Substitutions in an antibody Fv against a Flavobacteriales DUF2442 protein

The starting design was an antibody Fv modelled against a DUF2442 domain-containing protein from a Flavobacteriales bacterium.

Target sequence: MNTVVKVIPQEANRLILTFADGFQAEVDLKPLLTKGIAQQVAPPDLFAQVTTEPGGGIAWPNGFDLCPEFLRELAEKRQAAA

Starting design: VH: QVQLQESGPGLVKPSETLSLTCTVSGFFQVYQRWHWVRQAPGKGLEWLGVIYGLGSTKYNTPFTSRLTISVDTSKNQFSLKLSSVTAADTAVYYCARLGRFGILHWGQGTLVTVSS VL: EIVLTQSPDFQSVTPKEKVTITCRASQSIDKLLHWYQQKPDQSPKLLIKHASTLESGIPSRFSGSGSGTDFTLTINSLEAEDAATYYCQQSLDLLLTFGQGTKLEIK

The two are predicted to dock like this:
């Protein structure tokens, strides 16, 4: 179940994600926000405007989006490394 | 804003490897879902496979032994290799991004003919 | 694998008629179904996303409905340029599947 059902923005471009299967993790997006429309969401005011989407991912108002499969991989990689 | 363009040989001999590249213009976001789809003449759309996330792949079952999809982030490209081709592999090949809302953003397509 | 079955495979239609195309999924896909139009020698073009949301720039004669397993694309007053092949696509599963296509021709 890779659908993201809840996203909570944190400081320093981190997110707390809750997936439909109940898995929850904090992910660090800062390394991803280095250019283009991804860079535009780095400032806290826009970063905080992230929402879940019907397709199961998350998106920002400027059109930058992350798919649920990538978010699950990132969340699981961070948990394994911790 | 993001555009996709397929490139590669239009003619491939039987038993050889079909090799195509999709070049992404604009912002290349490797963390998206990058698909290959084909369409044989007069036939419907057939999904081949996807590369996504940190380089994970999934292939349609009939192609698992012959298909390789890869990404080269330094060139803003992802690629298809289909080995041991036959005339049945003659098709228009599309690259596509699976974007927001789960919809596909298609390249222009490139015809590949498998013939001696 | 989520199988999408379209009906009909082919239809010859008169301009101004109402045309209905169906797509049935082998399991519930909620509203994660999308409709594309494809004209000869062109890439598929998005018409309807999430079962019923009209894509920007698509004429209002196109509409979609459905949820779960049964979905419908409707063209309320067919125009000559609507002669094309129509495909449904599901996005619940990363292993994408398409309907087999419905070809519309003008009488």
């Amino acid at each position: 179940m890779n659908t993201v059902v809840k996203v909570i923005p944190q400081e320093a471009n981190r997110l707390i994600l809750t997936f439909a299967d109940g898995f929850q993790a904090e992910v660090d997006l800062k390394p991803l926000l280095t250019k283009g429309i991804a860079q535009q969401v780095a400032p806290p005011d826009l970063f905080a405007q992230v929402t879940t989407e019907p397709g199961g991912g998350i998106a920002w108002p400027n059109g930058f989006d992350l798919c649920p499969e990538f978010l699950r991989e990132l969340a699981e990689k961070r948990q394994a490394a911790a | 804003q993001v555009q996709l363009q397929e490139s590669g040989p239009g003619l491939v001999k039987p038993s050889e490897t079909l090799s195509l590249t999709c070049t992404v213009s604009g912002f290349f976001q490797v963390y998206q879902r990058w698909h290959w789809v084909r369409q044989a003449p007069g036939k419907g759309l057939e999904w081949l496979g996807v590369i996504y996330g940190l380089g994970s792949t999934k292939y349609n079952t009939p192609f698992t032994s012959r298909l390789t999809i890869s990404v080269d982030t330094s060139k803003n490209q992802f690629s298809l290799k289909l080995s041991s081709v036959t005339a049945a592999d003659t098709a228009v090949y599309y690259c596509a991004r699976l974007g927001r809302f789960g919809i596909l953003h298609w390249g222009q397509g490139t015809l590949v003919t498998v013939s001696s | 694998e989520i199988v999408l079955t379209q009906s009909p495979d082919f239809q010859s239609v008169t301009p101004k008629e109402k045309v209905t195309i169906t797509c049935r999924a082998s399991q519930s896909i909620d509203k994660l179904l999308h409709w594309y139009q494809q004209k000869p020698d062109q890439s598929p073009k998005l018409l309807i996303k999430h079962a019923s949301t009209l894509e920007s720039g698509i004429p209002s004669r196109f509409s979609g409905s459905g949820s779960g397993t049964d979905f419908t694309l409707t063209i309320n007053s067919l125009e000559a340029e609507d002669a094309a092949t129509y495909y449904c696509q599901q996005s619940l599963d990363l292993l994408l599947t398409f309907g087999q296509g419905t070809k519309l021709e003008i009488k």

All structures and binding outcomes came from computational prediction, and none was measured. Numbering is sequential along each chain, with binder residues marked VH or VL.

The Fv rested mainly on its heavy chain. In CDR-H1, VH Phe27 lay against target Lys35 and Ile37, VH Tyr31 against target Leu32 and Phe70, and VH Gln32 hydrogen-bonded to the backbone of target Asp65. VH Arg33 touched target Cys67 and formed a salt bridge with target Glu69, which VH Tyr52 and VL Leu94 also contacted. In CDR-H2, VH Leu54 met target Phe70, while its backbone and VH Ser56 hydrogen-bonded to target Glu73. In CDR-H3, VH Arg100 paired with target Glu53, and VH Phe101 leaned on target Pro54.

1. The first variant, VH Y31M/S56A, had a predicted affinity far below that of the starting design. No reliable placement emerged. The substitutions removed the ring against target Leu32 and Phe70 and the hydroxyl beside target Glu73, and either loss could have mattered.

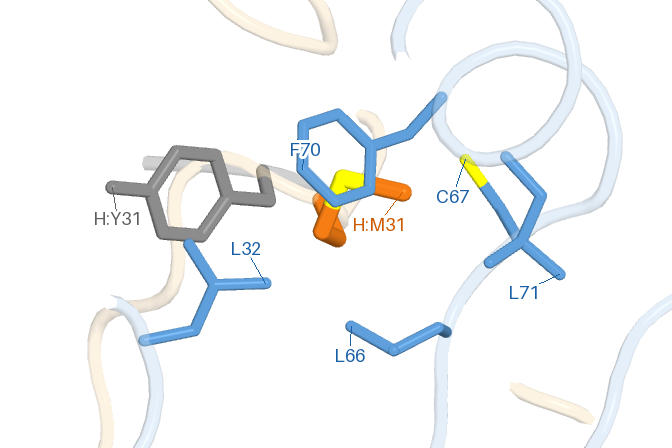
VH Y31M overlaid on the earlier pose near target Leu32, Leu66 and Phe70, with the old side chain gray, the new one orange and target residues blue. In every panel, a dashed line is a polar contact in that particular model; the discussion ignores those that don't recur across predictions.

2. Modelled engagement of the target by the VH Y52F/L54R/F101S variant waned sharply. Its orientation was uncertain. A charge beside the nonpolar target Phe70 may have been unfavorable, but the VH Tyr52 hydroxyl and the ring against target Pro54 disappeared at the same time.

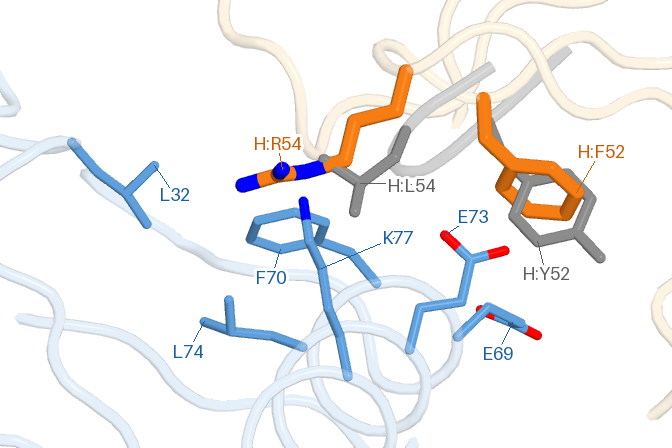
VH Y52F/L54R overlaid on the earlier pose, with target Leu32, Glu69, Phe70 and Glu73.

3. With VH Q29N/W34K in place, predicted binding rose greatly, and this became the working design. VH Gln29 had only grazed target Phe64 and Asp65. The shorter asparagine settled against the former and hydrogen-bonded to both the backbone and side chain of the latter. VH Tyr31 gained a hydrogen bond to the target Leu32 backbone, and VH Phe27 reached target Gly36 and Gln40. A better-placed amide seemed the likeliest cause, although VH position 34, without a lasting contact in either form, could have helped indirectly.

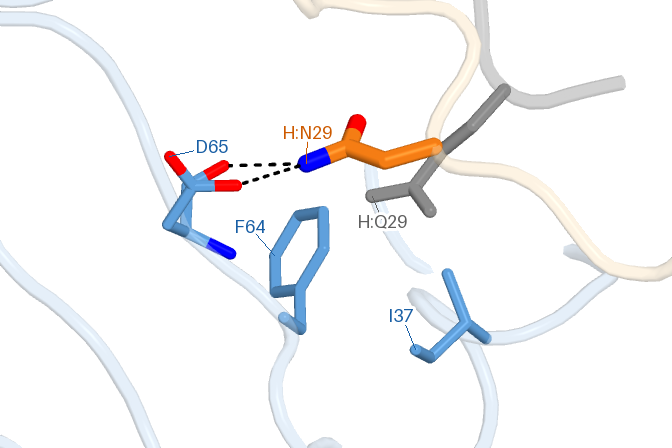
VH Q29N with target Ile37, Phe64 and Asp65, the old binder overlaid on the new pose.

4. With VH R33A/G53A applied, binding was predicted to be much reduced. The complex could not be modelled reliably. Alanine could not replace the VH Arg33 salt bridge to target Glu69, and a methyl group at VH position 53, on the edge of target Phe70, may have strained the loop.

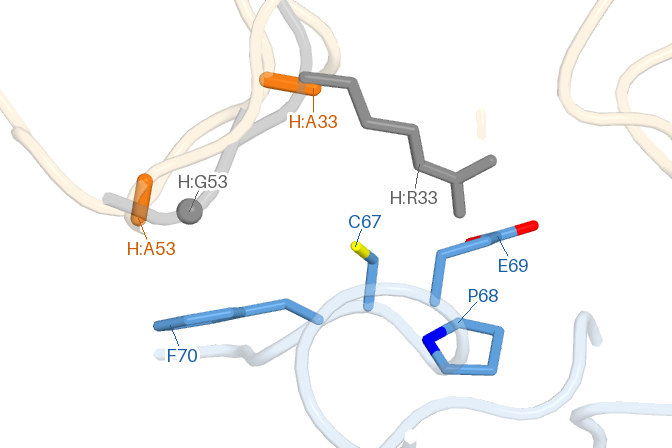
VH R33A/G53A overlaid on the earlier pose, with target Cys67, Glu69 and Phe70.

5. Carrying VH R33Y/Y52V/F101K, the binder was severely impaired in predicted binding. It found no dependable orientation. Tyrosine offered target Glu69 no positive charge, and valine could not reproduce the hydrogen bond from VH Tyr52 to target Glu73, so this acidic helix plausibly lost its partners. The effect of the lysine was unclear.

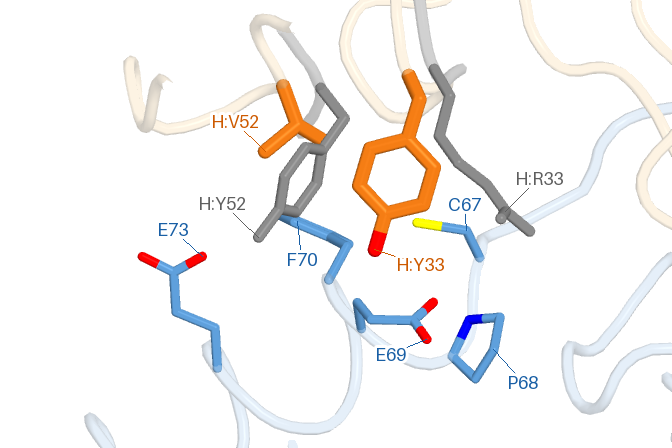
VH R33Y/Y52V with target Cys67, Glu69, Phe70 and Glu73.

6. Next came VH Y31F/L54F/F101R, which lowered predicted affinity relative to the working design. VH Phe31 still nestled among target Leu32, Phe64, Leu66 and Phe70, but no longer hydrogen-bonded to the target Leu32 backbone. VH Phe54 kept the leucine's partners, and VH Arg101 touched target Pro54 and bonded through its backbone to target Glu53. The missing tyrosine hydroxyl was a plausible cost, though VH Phe27 also left target Gln40.

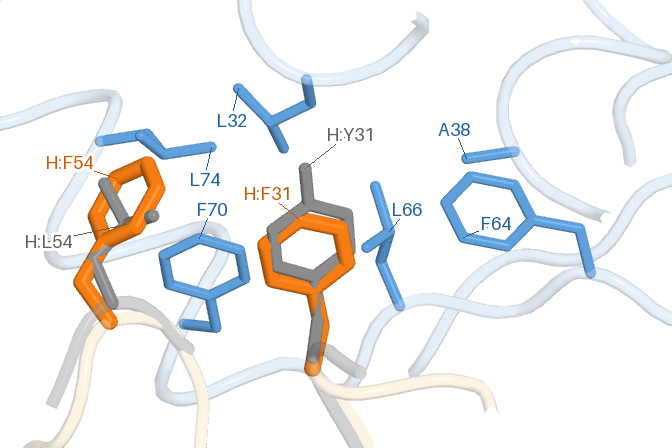
VH Y31F/L54F with target Leu32, Phe64, Leu66 and Phe70.

7. Computed engagement by the VH F27N/Y31F/F101Y variant weakened greatly. The binder shifted, and the bond to the target Leu32 backbone was again absent. VH Asn27 hydrogen-bonded to the target Ile37 backbone but gave up target Gly36 and Gln40, while VH Tyr101 only skimmed target Glu53 and Pro54. The new polar contact apparently did not offset these losses.

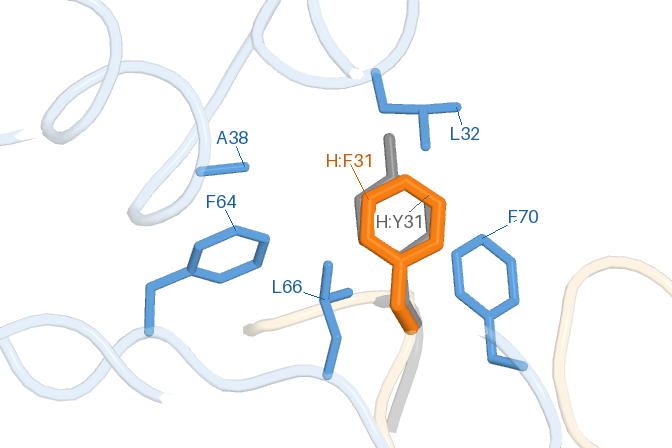
VH Y31F with target Leu32, Ala38, Phe64, Leu66 and Phe70.

8. With VH Y31A/R33K and VL L32I in place, predicted binding fell steeply. VH Ala31 retained target Leu66 and Phe70 but lost target Leu32 and Phe64, and VL Ile32 lost the leucine's contact with target Gly55. Because VH Lys33 preserved the salt bridge to target Glu69, the poorly covered hydrophobic patch seemed the stronger explanation.

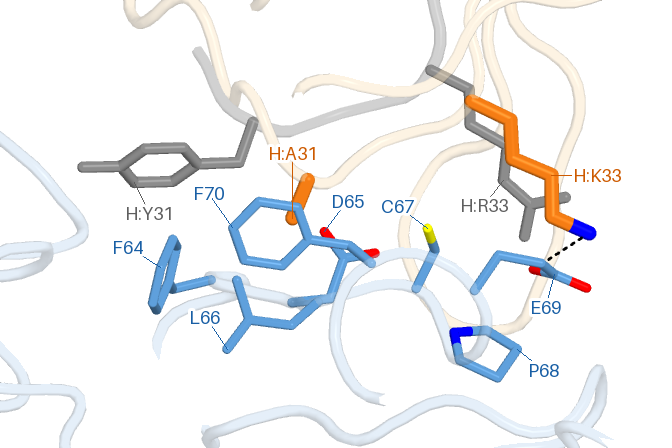
VH Y31A/R33K with target Phe64, Leu66, Cys67, Glu69 and Phe70.

9. With VH F101R/G102N and VL L95R applied, predicted binding was enhanced, and all three substitutions entered the working design. VH Asn102 reached target Gly55, where glycine had made no stable contact. VH Arg101 exchanged packing against target Glu53 for a hydrogen bond from its own backbone and touched target Pro54. VH Gln32 and VH Arg100 added packing against target Asp65 and Glu53, respectively, while VL Arg95 stayed out of the interface. Variant 6 had shown all these gains except the one at target Gly55, but no single substitution could be credited.

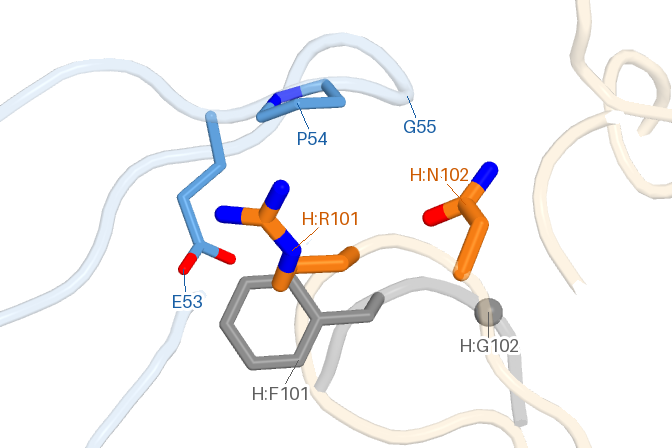
VH F101R/G102N with target Glu53, Pro54 and Gly55.

10. The reversions VH N29Q/R101F and VL R95L lowered predicted affinity far below that of the working design. VH Gln29 still touched target Phe64 but lost the hydrogen bonds to target Asp65. Contacts at the other two positions were unchanged, which suggested that glutamine's extra methylene misplaced the amide.

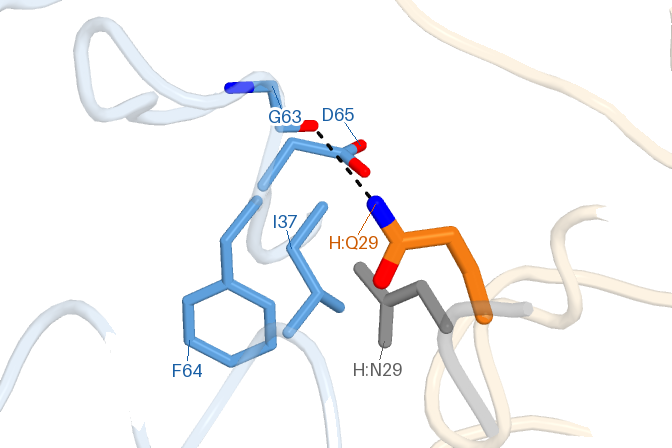
VH N29Q with target Ile37, Gly63, Phe64 and Asp65.

11. Predicted engagement by the VH N29K/Y52W variant dropped sharply. No trustworthy structure resulted. Lysine lacked the short amide that had suited target Asp65, despite its complementary charge, and tryptophan may have been too bulky beside target Glu69, Phe70 and Glu73.

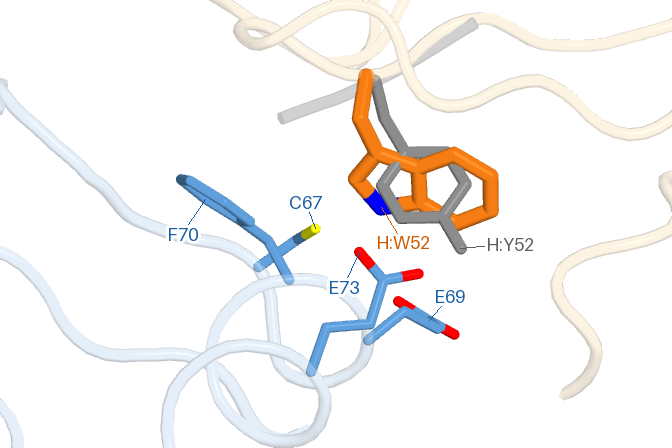
VH Y52W overlaid on the earlier pose, with target Glu69, Phe70 and Glu73.

12. With VH Y52F/R100L/R101S in place, modelled binding fell a long way. VH Phe52 lost the hydrogen bond to target Glu73 and the contact with target Phe70. VH Leu100 remained against target Gly63 and Asp65 but forfeited the salt bridge to target Glu53. VH Ser101 added a hydrogen bond to that glutamate while leaving target Pro54, apparently too little compensation.

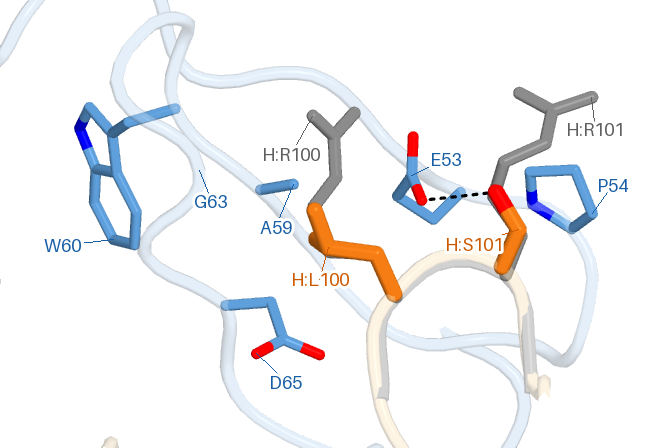
VH R100L/R101S with target Glu53, Pro54, Ala59, Gly63 and Asp65.

13. With VH F27E/Y31A/Q32N applied, expected binding was greatly reduced. VH Ala31 kept only target Phe70, and the shortened VH Asn32 scarcely reached target Asp65, losing its hydrogen bond. VH Glu27 bonded to the target Ile37 backbone, but as in variant 7, that gain did not appear to cover losses elsewhere.

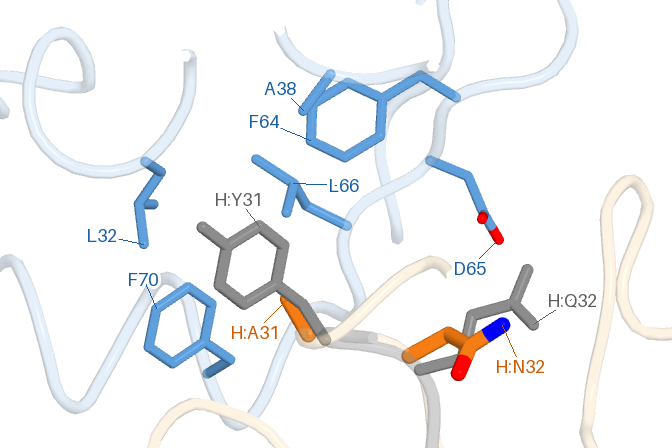
VH Y31A/Q32N with target Leu32, Phe64, Asp65 and Phe70.

14. Carrying VH N29D/Y52A/R100W, the binder was impaired in computed binding. VH Asp29 disengaged, and VH Ala52 retained only target Glu69. VH Trp100 traded the salt bridge for a hydrogen bond to the target Trp60 backbone. The binder moved, and VH Phe28 took over target Leu32 and Phe64 from VH Tyr31, which may have cushioned the loss.

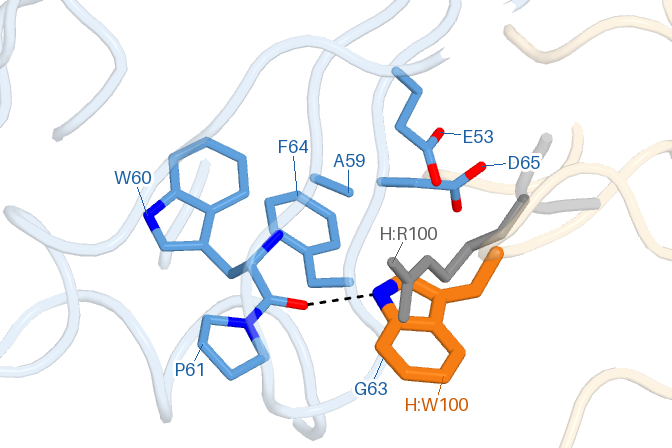
VH R100W with target Glu53, Trp60, Pro61, Gly63 and Asp65.

15. The pair VH F27Y/G53S left predicted affinity far lower than in the working design. VH Tyr27 lost target Ile37, while VH Ser53 met target Phe64 and hydrogen-bonded to target Asp65 in a displaced orientation. VH Arg33 lost its salt bridge and VH Tyr31 its bond to target Leu32, probably outweighing the serine's new contacts.

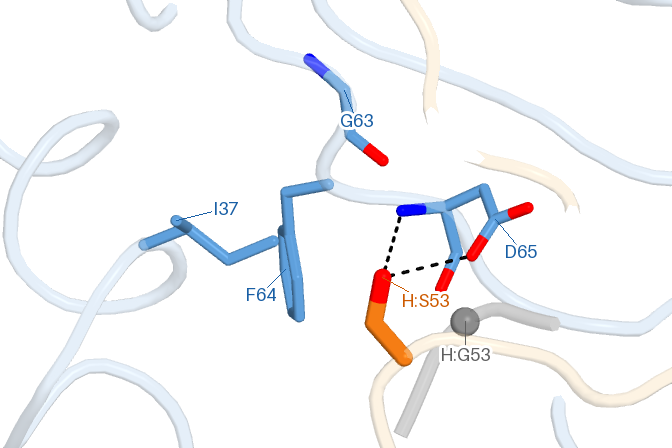
VH G53S with target Ile37, Phe64 and Asp65, the old binder overlaid on the new pose.

16. Modelled engagement by the VH N29Y/Q32H/R33M variant waned severely. The binder could not be placed with any certainty. Both amides serving target Asp65 and the charge serving target Glu69 were gone, which probably stripped CDR-H1 of much of its polar anchoring.

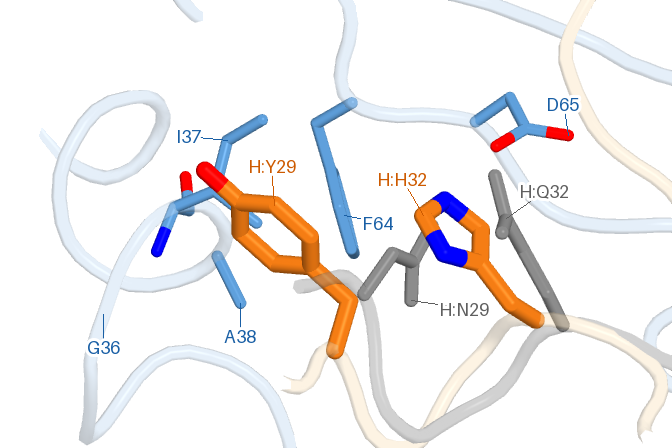
VH N29Y/Q32H overlaid on the earlier pose, with target Ile37, Phe64 and Asp65.

17. With VH N29D and VL L92V in place, predicted binding fell. VH Asp29 kept target Phe64 but replaced the hydrogen bonds to target Asp65 with a probably repulsive meeting of carboxylates. VL position 92 remained peripheral, while VL Leu32 moved from target Gly55 to Pro54.

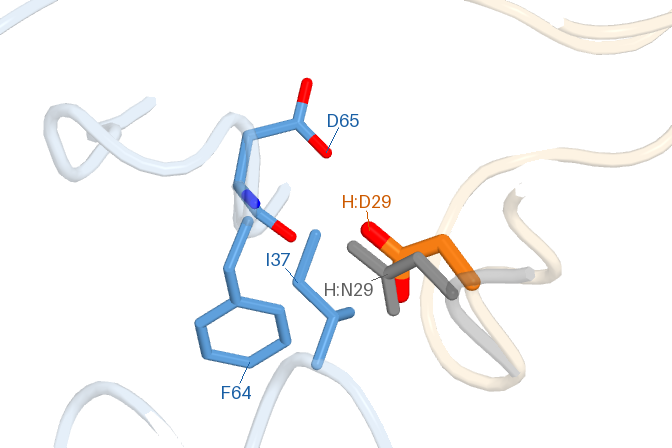
VH N29D with target Ile37, Phe64 and Asp65.

The best design overall was variant 9, carrying VH Q29N/W34K/F101R/G102N and VL L95R. Its interface was modelled with confidence, and its predicted binding far exceeded that of the start.

Final design: VH: QVQLQESGPGLVKPSETLSLTCTVSGFFNVYQRKHWVRQAPGKGLEWLGVIYGLGSTKYNTPFTSRLTISVDTSKNQFSLKLSSVTAADTAVYYCARLGRRNILHWGQGTLVTVSS VL: EIVLTQSPDFQSVTPKEKVTITCRASQSIDKLLHWYQQKPDQSPKLLIKHASTLESGIPSRFSGSGSGTDFTLTINSLEAEDAATYYCQQSLDLRLTFGQGTKLEIK

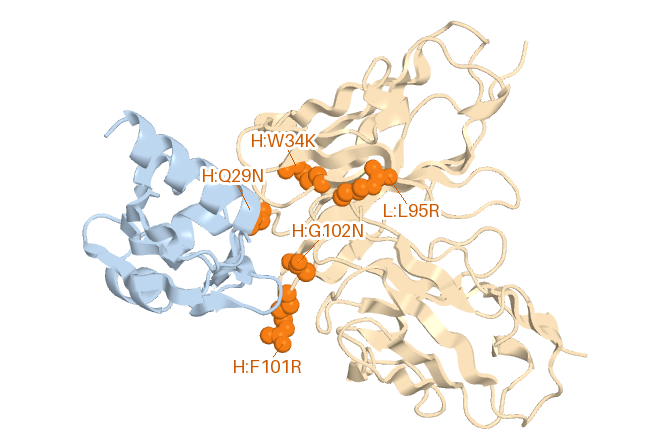
The final complex, with the target pale blue, the binder pale orange and side chains that differ from the start as orange spheres.

Because substitutions always came in groups, the preferences at single positions remained inferences. The predictions favored tyrosine at VH 31, covering target Leu32, Phe64, Leu66 and Phe70 while bonding to the target backbone. Around it, they favored a partner for each acidic residue: the neutral amides of VH Asn29 and VH Gln32 for target Asp65, a positive charge at VH 33 for target Glu69, the hydroxyls of VH Tyr52 and VH Ser56 for target Glu73, and VH Arg100 for target Glu53. Nonpolar VH Phe27 and VH Leu54 filled out the site, with VH Arg101 and VH Asn102 along target Pro54 and Gly55. The predictions disfavored variants with a longer or acidic side chain at VH 29, a missing ring or hydroxyl at VH 31 or VH 52, a neutral residue at VH 33 or VH 100, or a side chain added at VH Gly53.